# A helical minibinder on the Fiersviridae coat protein

The binder covered a face of the Fiersviridae coat protein made of β-strands, together with a short helical segment and neighbouring loops. It was an 80-residue minibinder with three helices. None of these designs was made or tested, so every structure and binding outcome below is a prediction.

Target sequence: MSQQADITLNTVVYSSGGTSNGVTVWWNRAAGFAAGFSKLWQTFTQPKTGTQLKLVYQIELPTVATVDTNQFAAGDLMRTSTVQVSAFLAEGSTAAERTDLYLRLKDLVATVAFQAAFKDLNPVYG

Starting binder: DDDDDDDDDAAFLFRVFYLFSKIPQLIRNSNESNEQLRAKIRRRFRRVLRRLRARGLDAFIDMLEEFYEYGLERLDRRQQ

The two are predicted to dock like this:
Amino acid sequence: MSQQADITLNTVVYSSGGTSNGVTVWWNRAAGFAAGFSKLWQTFTQPKTGTQLKLVYQIELPTVATVDTNQFAAGDLMRTSTVQVSAFLAEGSTAAERTDLYLRLKDLVATVAFQAAFKDLNPVYG
Amino acid sequence: DDDDDDDDDAAFLFRVFYLFSKIPQLIRNSNESNEQLRAKIRRRFRRVLRRLRARGLDAFIDMLEEFYEYGLERLDRRQQ
């Protein structure tokens, strides 16, 4: 088990927030308001009866108003977007099998198709 | 097969911090007095704090307090 260290995602530093009961958090406090803090969550669950280990990473990105408008006062939470990566890893899987799966995930998010769906809201249709 | 592991501790924490993030809007949109709102926010905070401790999630209490105190700061600003 590794000691928690800061993580940088897209030039944004997420500071260590600690681990409790298998849940780990990192925070980015750059907004200066609690409502504007961005979060990175990690959970790792070893189910009592299942044959799979569950690993989840989640990024939460709030958008807060920085100026008063007709709809929002400065500091209001306007919206939150989240990304969740959930992996269900067979208890008997090898490191080579899990590495192969990780590499396929890496390639998936780098595809033009994934980026178009995610960034431009333009998913592939058949 | 739709048994939702997302209702685990991480899902609980996500919902809690999201709800507390919306306190400023709750305050802005409410007809209640500041005294009534302060009592409501405090009751919610105390209830959530008990649930955090019951789940063994004590490491996150300090951050929850920051969200709670931000909400109270916004409430005090409402009078101005």

Each variant was built on the current lead, the best design up to that point, and compared with it. All swaps were in the binder.

## Asp6→Pro + Asp9→Asn

When introduced into the starting binder, Asp6→Pro + Asp9→Asn greatly improved predicted binding. Both positions lay at the beginning of helix 1. Asp6 had no steady contact, whereas Pro6 packed on target Gly22, Thr43 and Thr45. Asn9 kept a hydrogen bond to target Asn21, made to its backbone, and binder Asp7 gained a hydrogen bond to target Thr43 and a salt bridge with target Lys54.

Proline fits well in a helix's first turn and may have steadied this acidic stretch against the strands, although neither swap was tested alone. This variant became the current lead.

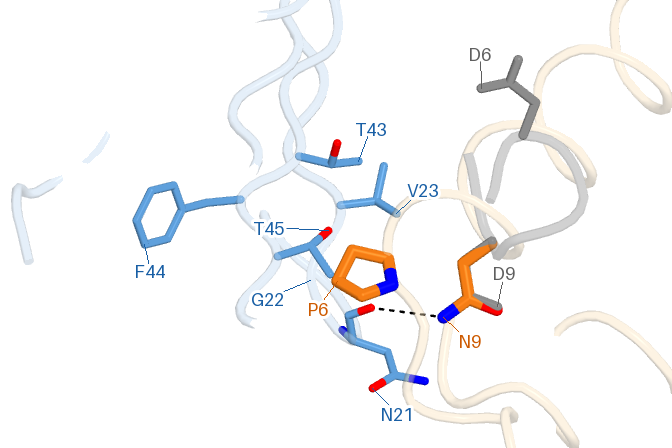
Asp6→Pro + Asp9→Asn near target Asn21, Gly22, Thr43 and Thr45, with the old binder laid onto the new pose, old side chains gray, new ones orange and target residues blue. Here and below, any dashes link polar atoms that lie close in one sampled model; the description keeps to bonds found in a majority of the models.

## Arg28→Glu + Phe67→Leu

When Arg28→Glu + Phe67→Leu was introduced, the modelled complex was weaker. Arg28, in helix 1, had packed on target Ala73 and formed a salt bridge with target Asp76, and glutamate kept neither contact. In helix 3, Leu67 still packed on target Ala34 and added Ala35. Placing an acid near the target's aspartate seemed the likelier cause. The pair was dropped.

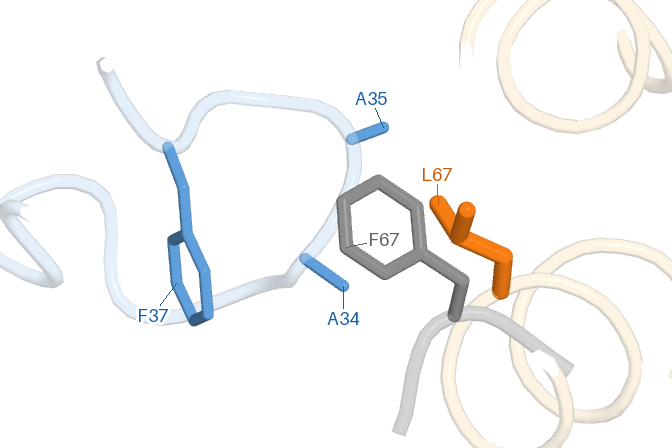
Phe67→Leu beside target Ala34, Ala35 and Phe37.

## Phe60→Tyr + Phe67→Glu

With Phe60→Tyr + Phe67→Glu, predicted binding came out far weaker than for the current lead, which stayed in place. Phe60, in the loop before helix 3, had packed on target Gly18, Thr19, Ser20, Val23 and Val25. Tyrosine retained only the Ser20 and Val25 packing, while hydrogen-bonding to the target backbone. Glu67 bonded to the backbone of target Ala34 and Ala35, but binder Asp58 lost its backbone bond to target Ser20. The new bonds may not have repaid the cost of taking polar groups out of water.

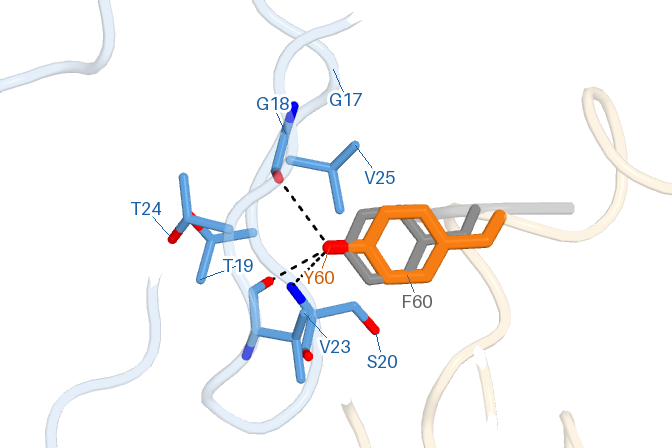
Phe60→Tyr among target Gly18, Thr19, Ser20, Val23 and Val25.

## Leu57→Tyr + Phe60→Glu

Introducing Leu57→Tyr + Phe60→Glu severely impaired predicted binding. Tyr57 packed on target Ser20, as leucine had, and also bonded to target Asn21. Glu60, however, traded all of the phenylalanine's packing for a hydrogen bond to target Ser20, and binder Gly56 and Asp58 lost their backbone bonds to that serine. A carboxylate was probably a poor match for the nearby target valines. Neither swap was kept.

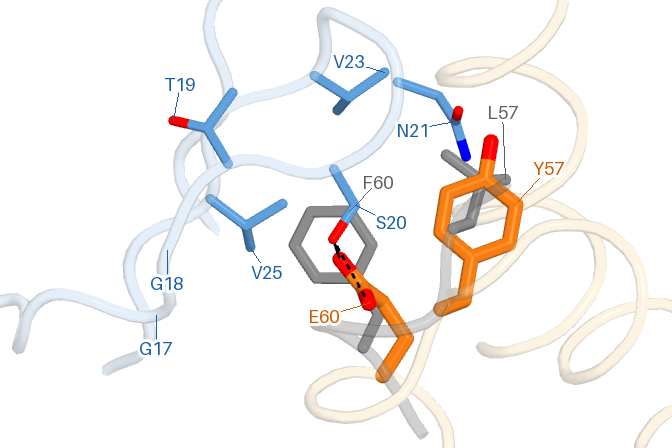
Leu57→Tyr + Phe60→Glu near target Ser20, Asn21, Val23 and Val25.

## Asp5→Tyr + Glu66→Asp

When Asp5→Tyr + Glu66→Asp was introduced, the complex was predicted to be weaker. Asp5 had only grazed target Thr45, and tyrosine found no stable partner. The shorter Asp66, in helix 3, lost the glutamate's salt bridge with target Arg29. Binder Pro6 also came off target Gly22, Thr43 and Thr45, so the cost could have arisen at either site. The current lead was unchanged.

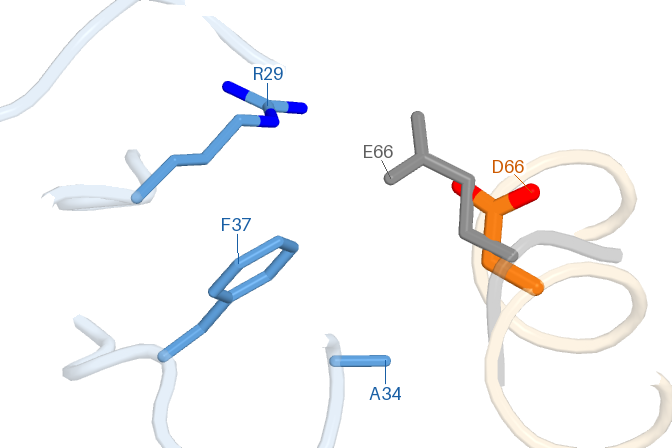
Glu66→Asp near target Arg29, Ala34 and Phe37.

## Phe60→Trp + Met63→Asp

With Phe60→Trp + Met63→Asp, computed binding fell below that of the current lead. Tryptophan preserved most of the phenylalanine's packing but missed target Gly18, and binder Leu57 and Asp58 lost contacts with target Ser20. Asp63, in helix 3, stayed against target Trp27 and gained a salt bridge with target Arg29. The larger ring may have crowded the loop, or a charge may have suited the aromatic surface less than methionine. Both swaps were discarded.

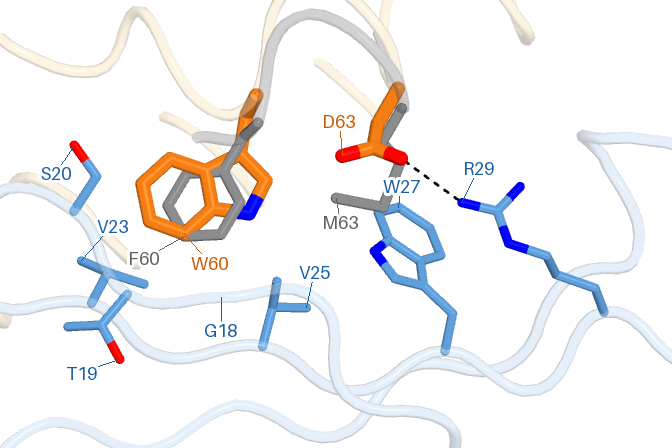
Phe60→Trp + Met63→Asp near target Ser20, Val25, Trp27 and Arg29.

## Glu66→Asn + Phe67→Ala

Introduced together, Glu66→Asn + Phe67→Ala had little effect on predicted binding and were not carried forward. Asn66 gave up the salt bridge with target Arg29 but packed on target Ala34 and bonded to its backbone. Ala67 only brushed the target helix where phenylalanine had packed. Either the lost contacts mattered little or the new ones compensated.

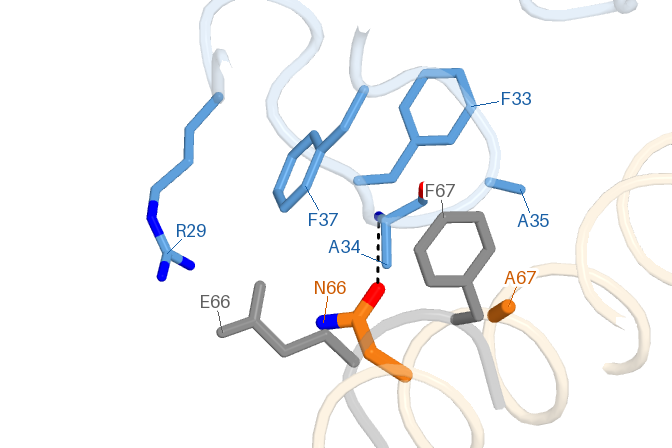
Glu66→Asn + Phe67→Ala near target Arg29, Ala34 and Ala35.

## Asp58→Asn + Glu66→Arg

When Asp58→Asn + Glu66→Arg was introduced, the modelled complex was about as tight as before. Asn58 kept the bond to target Ser20, which used the binder's backbone rather than its side chain. Arg66 packed on target Phe37 and put a like charge beside target Arg29. Tolerance of this charge reversal suggested that the original salt bridge was dispensable. The current lead was retained.

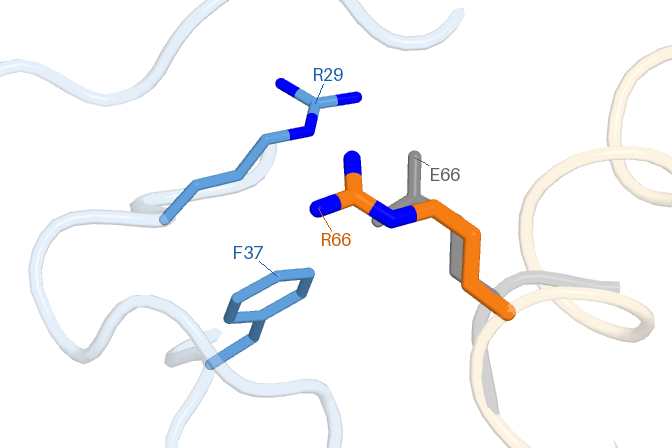
Glu66→Arg beside target Arg29 and Phe37.

## Arg55→Asn + Phe60→Ile

With Arg55→Asn + Phe60→Ile, predicted binding came out much weaker than for the current lead, and the pair was dropped. Position 55, in helix 2, kept its backbone bond to target Asn21, although binder Asn9 lost its own bond to that residue. Ile60 packed on target Val25 and Trp41 but left Gly18, Thr19, Ser20 and Val23. Hydrophobicity alone was apparently insufficient, as a branched side chain covered less of these strands than a flat ring.

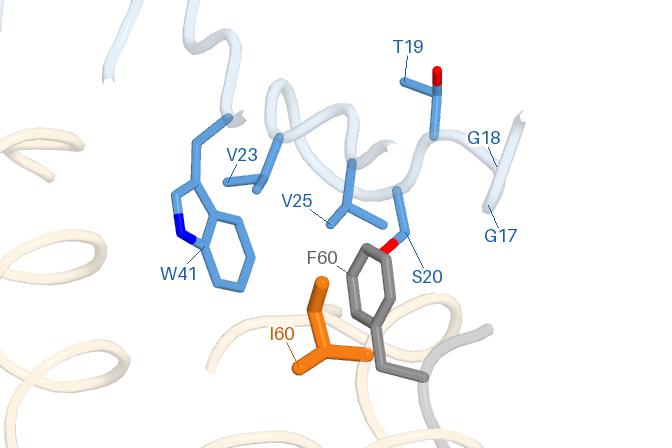
Phe60→Ile near target Gly18, Ser20, Val23, Val25 and Trp41.

## Asp4→Ser + Phe14→Gln

When introduced into this binder, Asp4→Ser + Phe14→Gln improved predicted binding. Near the N-terminus, Ser4 hydrogen-bonded to target Asn21, which aspartate had only grazed. In helix 1, Phe14 had lain against target Glu60, whereas Gln14 packed on target Trp41. Removing a nonpolar ring from beside a carboxylate may have helped, even though some packing was lost elsewhere, including binder Lys22 on target Leu77. This variant became the current lead.

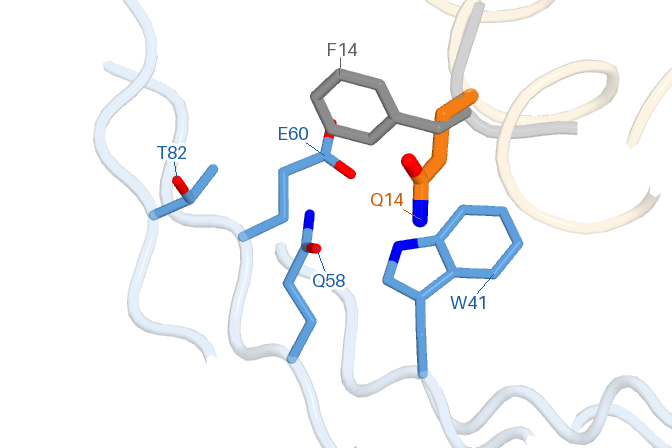
Phe14→Gln near target Trp41, Gln58, Glu60 and Thr82.

## Tyr70→Phe + Arg77→Lys

When Tyr70→Phe + Arg77→Lys was introduced in helix 3, the complex was predicted to be essentially no different. Phe70 lost the hydrogen bond to the backbone of target Gly75, but kept packing on target Phe33 and Ala35 and added Ala34. The ring therefore seemed to matter more than the hydroxyl. Lys77 lost only a marginal contact with target Ala74. Neither swap was adopted.

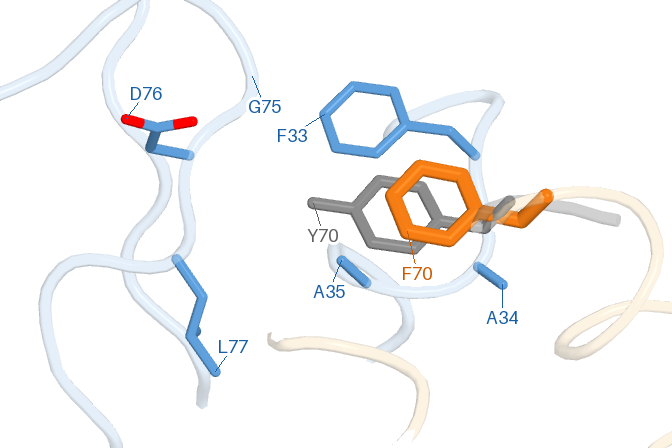
Tyr70→Phe near target Phe33, Ala34, Ala35 and Gly75.

## Gln25→Ile + Gly71→Val

With Gln25→Ile + Gly71→Val, predicted binding came out stronger, and the variant became the current lead. Gln25, in helix 1, had only skimmed a target loop, while isoleucine packed on that loop's Phe72 and Asp76. Binder Lys22 also returned to target Leu77. A nonpolar side chain plausibly suited the target's phenylalanine better. Position 71 made no steady contact before or after, but replacing glycine could have firmed up helix 3, so the credit could not be divided.

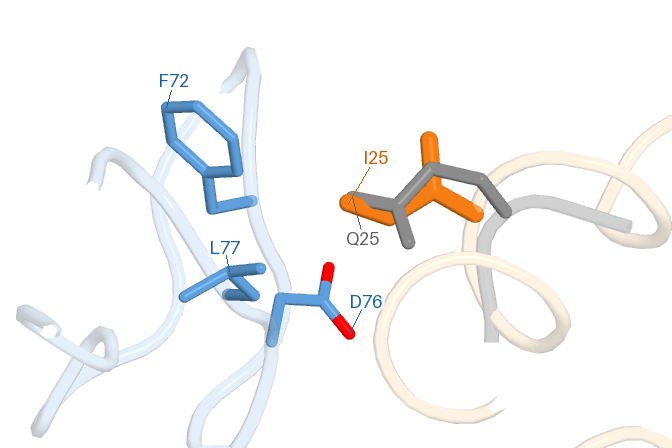
Gln25→Ile beside target Phe72, Asp76 and Leu77.

## Ser4→Asp + Phe67→Gln

Introducing Ser4→Asp + Phe67→Gln left predicted binding about the same, and the current lead stood. Ser4 had only a glancing contact with target Asn21 by this stage, as did the restored aspartate, hinting that serine had contributed little to the earlier gain. Gln67 kept the packing on target Ala34 and added a bond to its backbone.

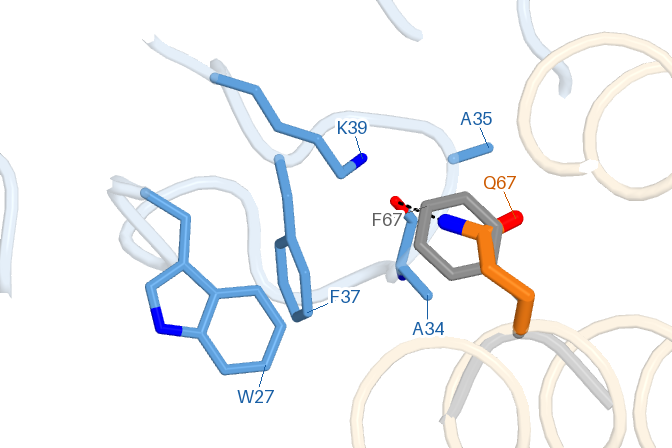
Phe67→Gln near target Trp27, Ala34, Ala35 and Phe37.

## Lys22→Leu + Phe67→Gln

When Lys22→Leu + Phe67→Gln was introduced, the modelled complex was weaker. Lys22, in helix 1, had packed on target Leu77, but leucine scarcely reached it, and binder Ser21 lost that contact too. Gln67 packed on target Ala34, this time without the hydrogen bond. Because Gln67 had been tolerated in the previous variant, losing the long lysine side chain was the likelier cause. The pair was not kept.

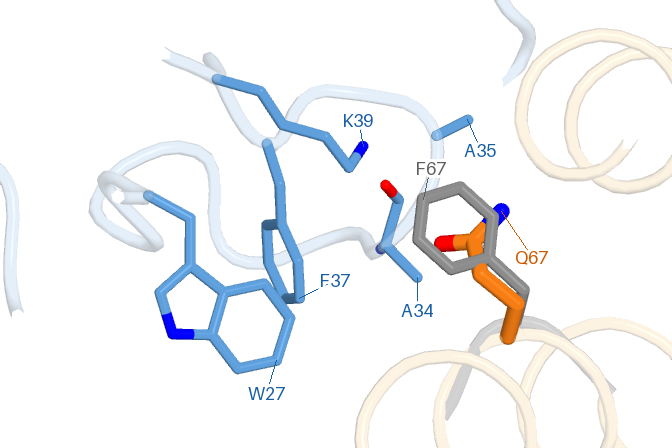
Phe67→Gln near target Ala34, Ala35, Phe37 and Lys39.

## Leu57→Gln + Ala59→Val

With Leu57→Gln + Ala59→Val, computed binding came out far weaker than for the current lead. Gln57 packed on target Val23 instead of Ser20. Val59 pressed on target Gly18, Thr19 and Val25, where alanine had only skimmed the surface. The whole binder shifted, and its Pro6 lost its packing. Altering this loop's fit may have displaced helix 1, though either swap could have been responsible. Both were dropped.

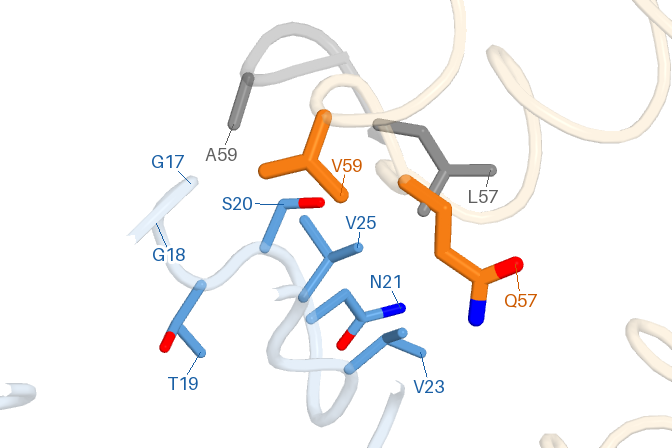
Leu57→Gln + Ala59→Val near target Gly18, Thr19, Ser20, Val23 and Val25.

## Ala10→Leu + Asp76→Ala

When introduced into this binder, Ala10→Leu + Asp76→Ala had no clear effect on predicted binding. Leu10, in helix 1, extended the alanine's packing on target Val23 to Trp41 and Thr43, while binder Phe60 slipped off target Gly18. Binder position 76 had no steady contact in either form. There seemed to be room for a larger side chain at position 10 but little reward, and the current lead remained.

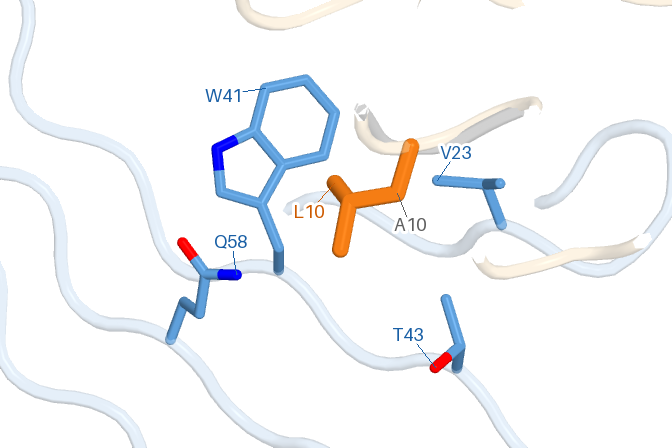
Ala10→Leu among target Val23, Trp41, Thr43 and Gln58.

## Ala10→Val + Ala59→Leu

When Ala10→Val + Ala59→Leu was introduced, the predicted complex was much the same in strength. Val10 added packing on target Trp41, and Leu59 packed on target Gly18, Thr19 and Ser20. Binder Asp58 lost its bond to target Ser20 and binder Phe60 left target Gly18, perhaps cancelling the gains. Extra bulk at position 59 was thus not necessarily harmful. The pair was not adopted.

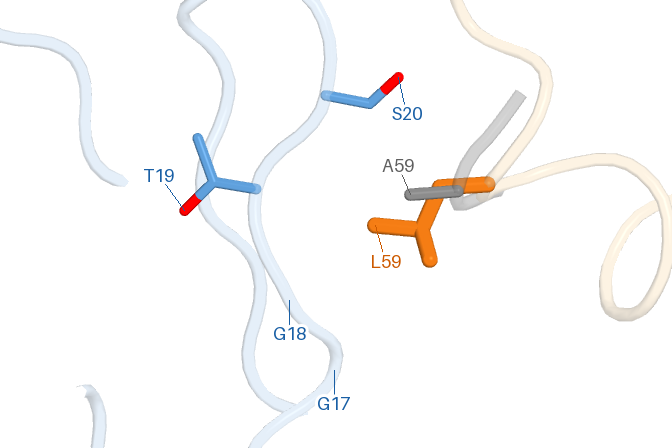
Ala59→Leu beside target Gly17, Gly18, Thr19 and Ser20.

## The resulting design

The best design carried Asp4→Ser + Asp6→Pro + Asp9→Asn + Phe14→Gln + Gln25→Ile + Gly71→Val. It was predicted to bind far better than the starting binder, with a confidently modelled interface.

Final binder: DDDSDPDDNAAFLQRVFYLFSKIPILIRNSNESNEQLRAKIRRRFRRVLRRLRARGLDAFIDMLEEFYEYVLERLDRRQQ

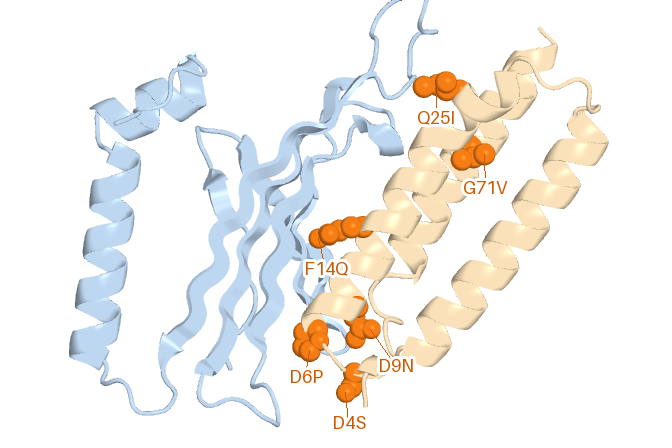
The whole final complex, with the target pale blue, the binder pale orange and the side chains that differ from the start as orange spheres.

## What the target wants from a binder

Along helix 1, the predictions favored proline at position 6 against target Thr43 and Thr45, an acid at 7 by target Lys54, and asparagine at 9 by target Asn21. Binder Leu13 and Phe17, never varied, covered target Trp41, with glutamine apparently preferred to phenylalanine at 14. Against the target loop from Phe72 to Leu77, the favored binder residues were the long Lys22, nonpolar Ile25 and positive Arg28.

The binder loop before helix 3 appeared the least forgiving. The predictions favored backbone bonds to target Ser20 and Asn21, leucine at binder position 57, and above all phenylalanine at 60, lying across the target strands. Helix 3 did well with methionine at 63 on target Trp27 and an aromatic ring at 70 on target Phe33, while 66 and 67 accepted several side chains.

Since swaps came in pairs, these preferences remained inferences. The predictions argued against replacing binder Phe60, placing an acid opposite target Asp76, or trading nonpolar packing on the strands for extra polar contacts.